Scientist: The target is a DUF4936 family protein from Leeia: MSLSLYVYYKVAPTEQAALWPAVQQLQACLTALCQRFELQHRCDDASTWMECYLGITDRDAFQQHMQAALQSIPQPWPARHEEWFTPLDFPQQR

The starting antibody Fv is: VH: QVQLQQSGPGLVKPSGTLSLTCAVSGAEDTRNLWQSWVRQSPGRGLEWIGGILNNTYRSYSPSLKSRVTMSVDQPKNQFSLHLTSVTAADTAVYYCARRRFKHGYWGQGTLVTVSS VL: DIQLTQSPSSLSVSVGDRVTITCRASQAIYTALAWYQQKPGKAPKLLLYAASKLQSGVPSRFSGSGSGTDFTLTISSLQPEDFATYYCQHLFPAYFFGGGTKVEIK

Predicted starting complex, target first:
């Protein structure tokens, strides 16, 4: 089962330079646990960031690694809004 | 077939700079890459030196941080290690490594001896 | 920094034996631990990631367990090609290795 995780939050402009390397460190330790990851910002709001994680095959391992990394990285993290998705499989038509 | 080929001098004088390059062939992926260097002293275990996420974020071992830099030459698909002010304690076999998701690859290893 | 303590430092065993190697972290790392096998003159080979997940191409006689601070690598029935040194590694923030466990023929 391939899962996706999207994590979004607002980042004050004065905090962005410190947070960016912390997110890089977080994503580095998740490299083996998802097929693809990105860091994006909202098109109409450069202060809304989104972490994207695609192709997660082991949700528990992913969550445990993320939690461990968040606890160990000395960064005050913004409140993280997480949304988990699974592929939408519609019955074949015709 | 992804292959990692290491190159660089095997002998370095004390107080000099150790420089190694890892050339990657056969890889199609250009993003979400963790590329790193590890060393192993004679009769000792493995020691992580540092890593680069993609081409931007670098993380180094705290014990080596003041003397180490790593770089990426993206057009050549190569990444490099530089360790300054070397001493005999830096004599080791050095390995490069590349990780993307479930795929991990290692270079062949390079013995670097620090000696007059 | 997180320290990893492996035990034992060496084992003398016979083909067919069940082998257990332990790795203890100085603080909780959940399942953020990998196991490597290294033969003389060769680069390390990844065996397990996320404490218990088998890397592609690794025989099923290798298994791992643990969550938190105490981790175990088990070889259910040792084969001649399994004589090697085994390392644990935590995967952040500094990616440190354990001291290694050499598995030798008795």

Colleague: All structures and binding effects here are computed estimates, untested by experiment.

Scientist: Numbering sequentially along the heavy chain (HC) and light chain (LC), what does HC Phe101Met do?

Colleague: This CDR-H3 phenylalanine lies against target Ala32, Leu33, Cys34 and Gln35, with a backbone hydrogen bond to target Thr31. The mutant ranks lower than the starting design, our reference. Methionine keeps the hydrogen bond but loses target Ala32 and Leu33, probably because its slender chain covers less surface than a ring.

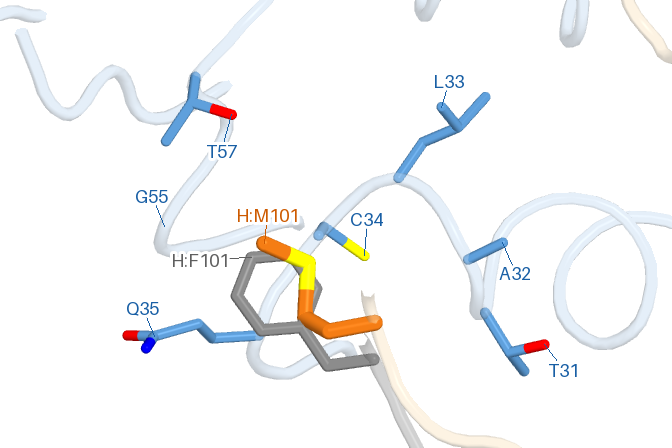
HC Phe101Met beside target Thr31 to Gln35, with the old side chain gray, the new one orange and target residues blue. Here and below, any dashes link polar atoms that lie close in one sampled model; the text goes by what most predictions agree on, which may be fewer bonds.

Scientist: What about LC Tyr30Gln, in CDR-L1?

Colleague: The tyrosine touches target Gln64, Gln67, Ala68 and Gln71, hydrogen-bonding to the last. Predicted binding is essentially unchanged, so the reference stays. Glutamine retains the Ala68 contact and the Gln71 bond, which may be enough here.

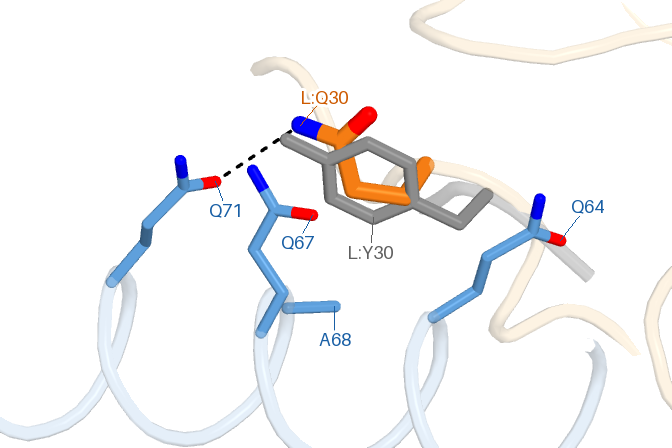
LC Tyr30Gln with target Gln64, Gln67, Ala68 and Gln71.

Scientist: And HC Phe101Val, replacing the ring that covers target Ala32 to Gln35?

Colleague: The modelled interaction gets much weaker, and no reliable binding arrangement emerges. Valine is short and branches at its beta carbon, so it may both lose packing and crowd the backbone hydrogen bond.

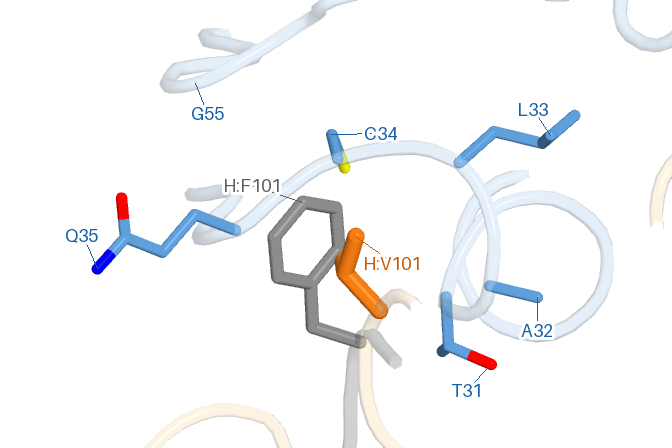
HC Phe101Val with target Thr31 to Gln35.

Scientist: LC Lys53Ser changes a CDR-L2 lysine that forms a salt bridge with target Asp58. What follows?

Colleague: The predicted effect is neutral, and the reference keeps lysine. Serine only grazes Asp58, while contacts shift elsewhere along the LC. The salt bridge probably contributes little overall, as is common when water competes for the charges.

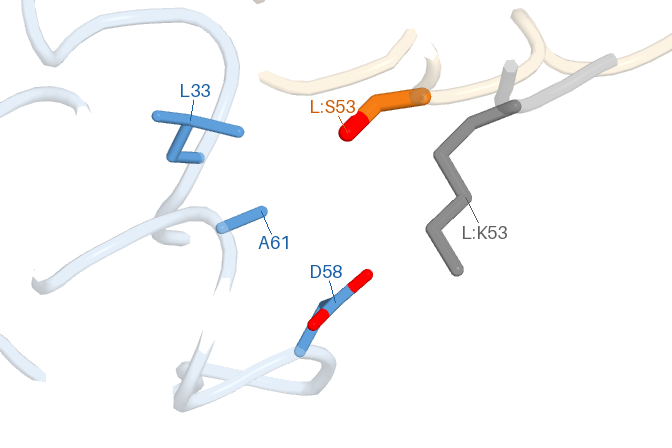
LC Lys53Ser with target Leu33, Asp58 and Ala61.

Scientist: How does LC Thr31Asn fare?

Colleague: This CDR-L1 threonine hydrogen-bonds to target Gln64. The mutation is predicted to improve binding and enters the reference. Asparagine rests against Gln64 and hydrogen-bonds to the backbone of target Ala61 and His65, as well as the His65 side chain. Its amide can both donate and accept hydrogen bonds, which seems to suit this helix.

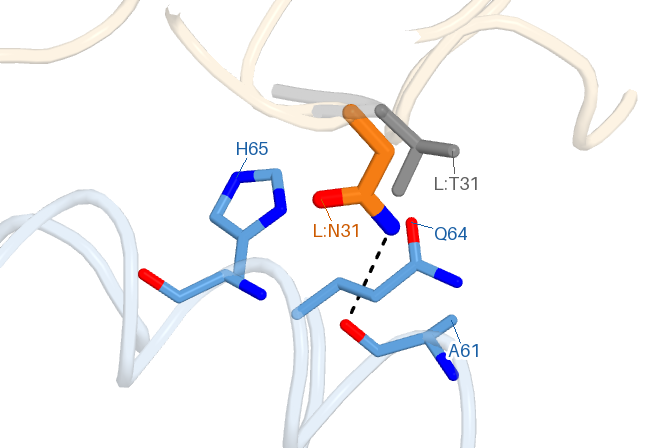
LC Thr31Asn with target Ala61, Gln64 and His65.

Scientist: What happens with HC Leu53Ile, in CDR-H2?

Colleague: Leucine contacts target Gln24, Gln27, Ala28 and Phe37. The predicted effect is negative, so the reference is unchanged. Isoleucine holds Ala28 and Phe37 but loses both glutamines, suggesting that the relocated branch reaches less of the helix in this setting.

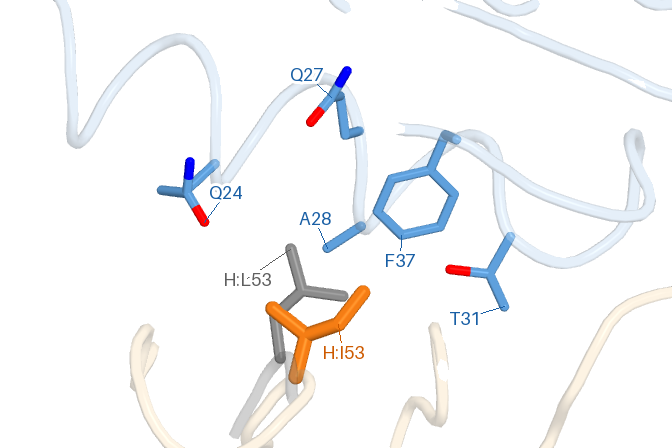
HC Leu53Ile with target Gln24, Gln27, Ala28 and Phe37.

Scientist: And HC Asn32His, in CDR-H1?

Colleague: Asparagine sits against target Arg36 and Phe37 and hydrogen-bonds to the Phe37 backbone. The modelled interaction gets stronger, making this mutant the reference. Histidine preserves those contacts, while HC Asn54 now meets target Phe37 and HC Tyr57 meets target Trp20. The ring may help seat the neighbouring loop, though its own contacts don't explain the gain.

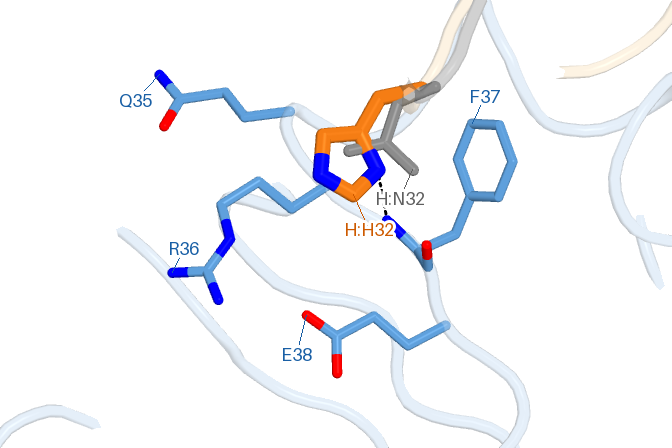
HC Asn32His with target Gln35 to Glu38.

Scientist: What about the pair HC His32Trp/LC Tyr49Arg?

Colleague: The histidine holds target Arg36 and Phe37, and the framework tyrosine touches target Leu33. Together the mutations are predicted to destabilize the complex, and neither is kept. Tryptophan retains histidine's contacts and adds a hydrogen bond to target Glu38; arginine leaves Leu33 and just brushes target Ala32. A charge may suit that nonpolar patch poorly, but the two effects can't be separated.

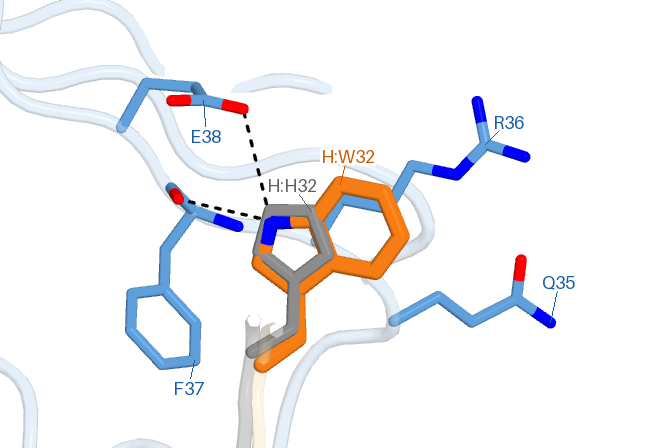
HC His32Trp with target Gln35 to Glu38.

Scientist: HC Asn54Trp replaces the CDR-H2 asparagine touching target Phe37. How does it compare?

Colleague: It ranks lower, so asparagine stays. Tryptophan finds no lasting contact with the target. Despite some new contacts elsewhere, HC Leu53 loses target Gln24 and Gln27, and HC Tyr57 loses target Trp20. The bulky ring probably shifts the loop.

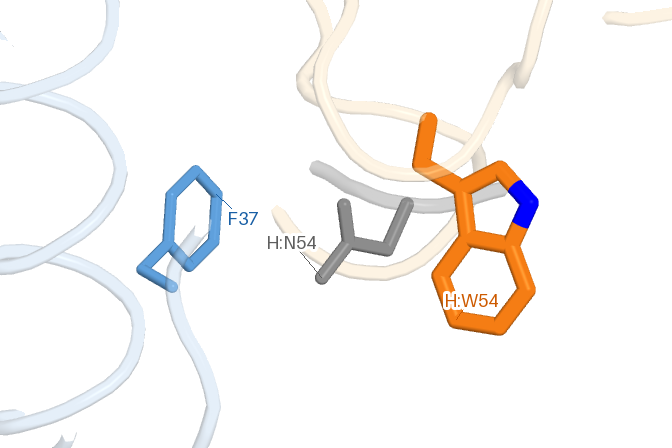
HC Asn54Trp with target Phe37.

Scientist: What does HC Phe101Ile do where the ring meets target Ala32 to Gln35?

Colleague: It is predicted to impair binding severely, leaving the antibody's placement uncertain. Isoleucine is beta-branched like valine, so hydrophobicity alone appears insufficient here.

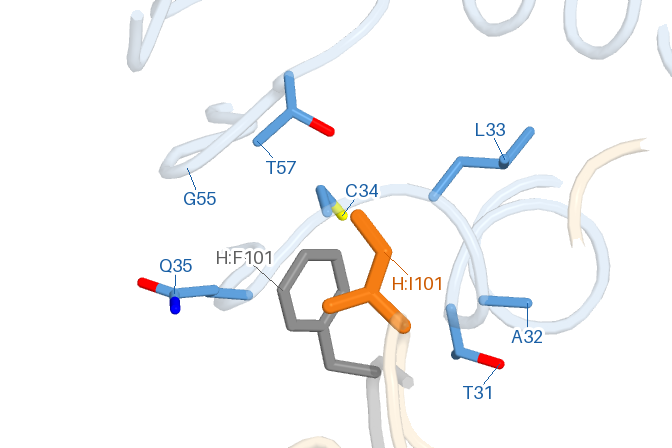
HC Phe101Ile with target Thr31 to Gln35.

Scientist: And HC Phe101Thr, against that same stretch?

Colleague: The predicted effect is strongly negative, with no dependable model of the complex. Threonine is small, polar and also beta-branched. Unbranched methionine costs less than these branched residues, which suggests that reach and shape both matter.

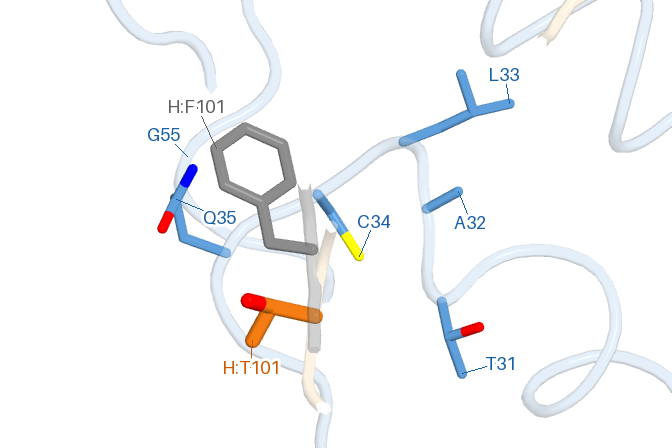
HC Phe101Thr with target Thr31 to Gln35.

Scientist: How about HC Tyr57Glu, in CDR-H2?

Colleague: Tyrosine spreads across target Trp20, Pro21, Gln24 and Gln25, hydrogen-bonding to Gln25. The mutant ranks far lower and is set aside. Its contacts can't be trusted, but a charged carboxylate is probably a poor substitute for an aromatic face against tryptophan and proline.

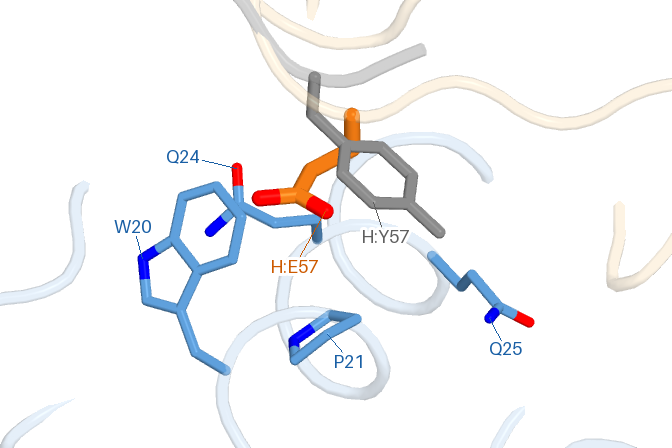
HC Tyr57Glu, overlaid on the reference pose, with target Trp20, Pro21, Gln24 and Gln25.

Scientist: What comes of HC Leu53Ile/LC Phe92Thr?

Colleague: The leucine touches target Gln24, Gln27, Ala28 and Phe37; the CDR-L3 phenylalanine touches target Cys29, Ala68, Ala69 and Ser72. The pair is predicted to stabilize the complex, and both join the reference. Isoleucine gives up only Gln24. Threonine keeps Cys29, Ala68 and Ala69 and hydrogen-bonds to Ser72, while LC Pro93 now reaches target Cys29.

A smaller, hydroxyl-bearing residue may let CDR-L3 settle closer. HC Leu53Ile alone ranks lower against an earlier reference, but LC Phe92Thr has no single mutant, so the credit stays with the pair.

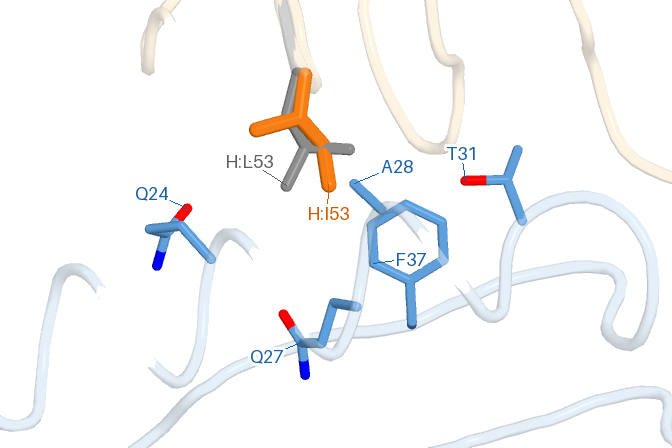
HC Leu53Ile in the double mutant, with target Gln24, Gln27, Ala28 and Phe37.

Scientist: And HC Phe101Asp/LC Asn31Asp?

Colleague: The phenylalanine covers target Ala32 to Gln35, and the asparagine bonds to the backbone of target Ala61 and His65. The modelled interaction gets far weaker, so the reference stands. No credible arrangement remains to inspect. Losing the ring and replacing an amide donor with a negative charge could each contribute.

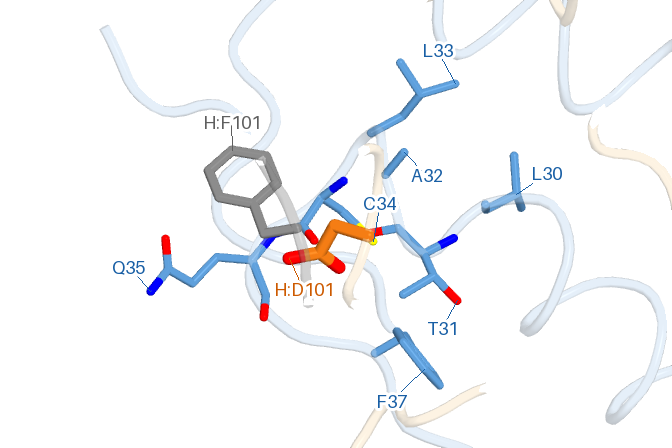
HC Phe101Asp, overlaid on the reference pose, with target Leu30 to Gln35 and Phe37.

Scientist: What about HC Ile53Val/LC Tyr30Thr?

Colleague: Isoleucine contacts target Gln27, Ala28 and Phe37, while tyrosine lies along target Gln64, Gln67 and Ala68. This pair is predicted to impair binding greatly and is dropped. The binding geometry is unresolved. Shortening both side chains may remove too much packing, though neither can be blamed individually.

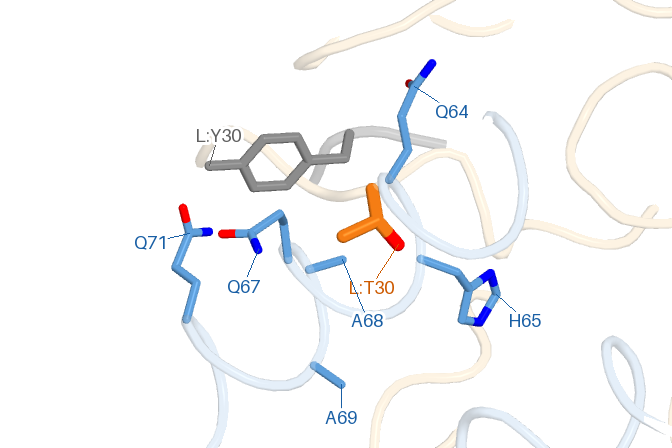
LC Tyr30Thr, overlaid on the reference pose, with target Gln64, Gln67, Ala68 and Gln71.

Scientist: Which design ranks highest overall?

Colleague: The one carrying HC Asn32His/Leu53Ile and LC Thr31Asn/Phe92Thr. It ranks far higher than the start, with a confidently predicted interface: VH: QVQLQQSGPGLVKPSGTLSLTCAVSGAEDTRHLWQSWVRQSPGRGLEWIGGIINNTYRSYSPSLKSRVTMSVDQPKNQFSLHLTSVTAADTAVYYCARRRFKHGYWGQGTLVTVSS VL: DIQLTQSPSSLSVSVGDRVTITCRASQAIYNALAWYQQKPGKAPKLLLYAASKLQSGVPSRFSGSGSGTDFTLTISSLQPEDFATYYCQHLTPAYFFGGGTKVEIK

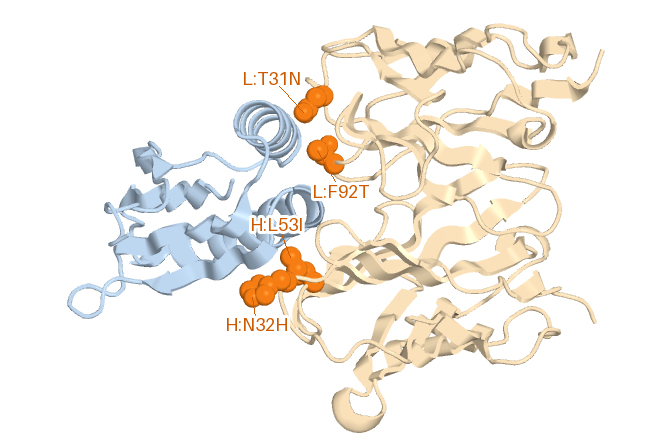
The whole final complex, with the target pale blue, the antibody pale orange and side chains that differ from the start as orange spheres.

Scientist: So what does this target want from a binder?

Colleague: The predictions favor aromatic anchors: HC Phe101 over target Ala32 to Gln35, and HC Tyr57 against target Trp20 and Pro21. Around them, they favor histidine at HC 32 beside target Phe37, and asparagine at LC 31 for hydrogen bonds to the target helix. HC 53 suits a medium-sized hydrophobic residue, with isoleucine favored only alongside the small, polar LC Thr92. Glutamine at LC 30 and serine at LC 53 are each tolerated.

They disfavor replacing HC Phe101, especially with beta-branched residues, and also glutamate at HC 57 and tryptophan at HC 54. On evidence from pairs only, they argue against tryptophan at HC 32 with arginine at LC 49, aspartates at HC 101 and LC 31, and shortening HC 53 and LC 30 together.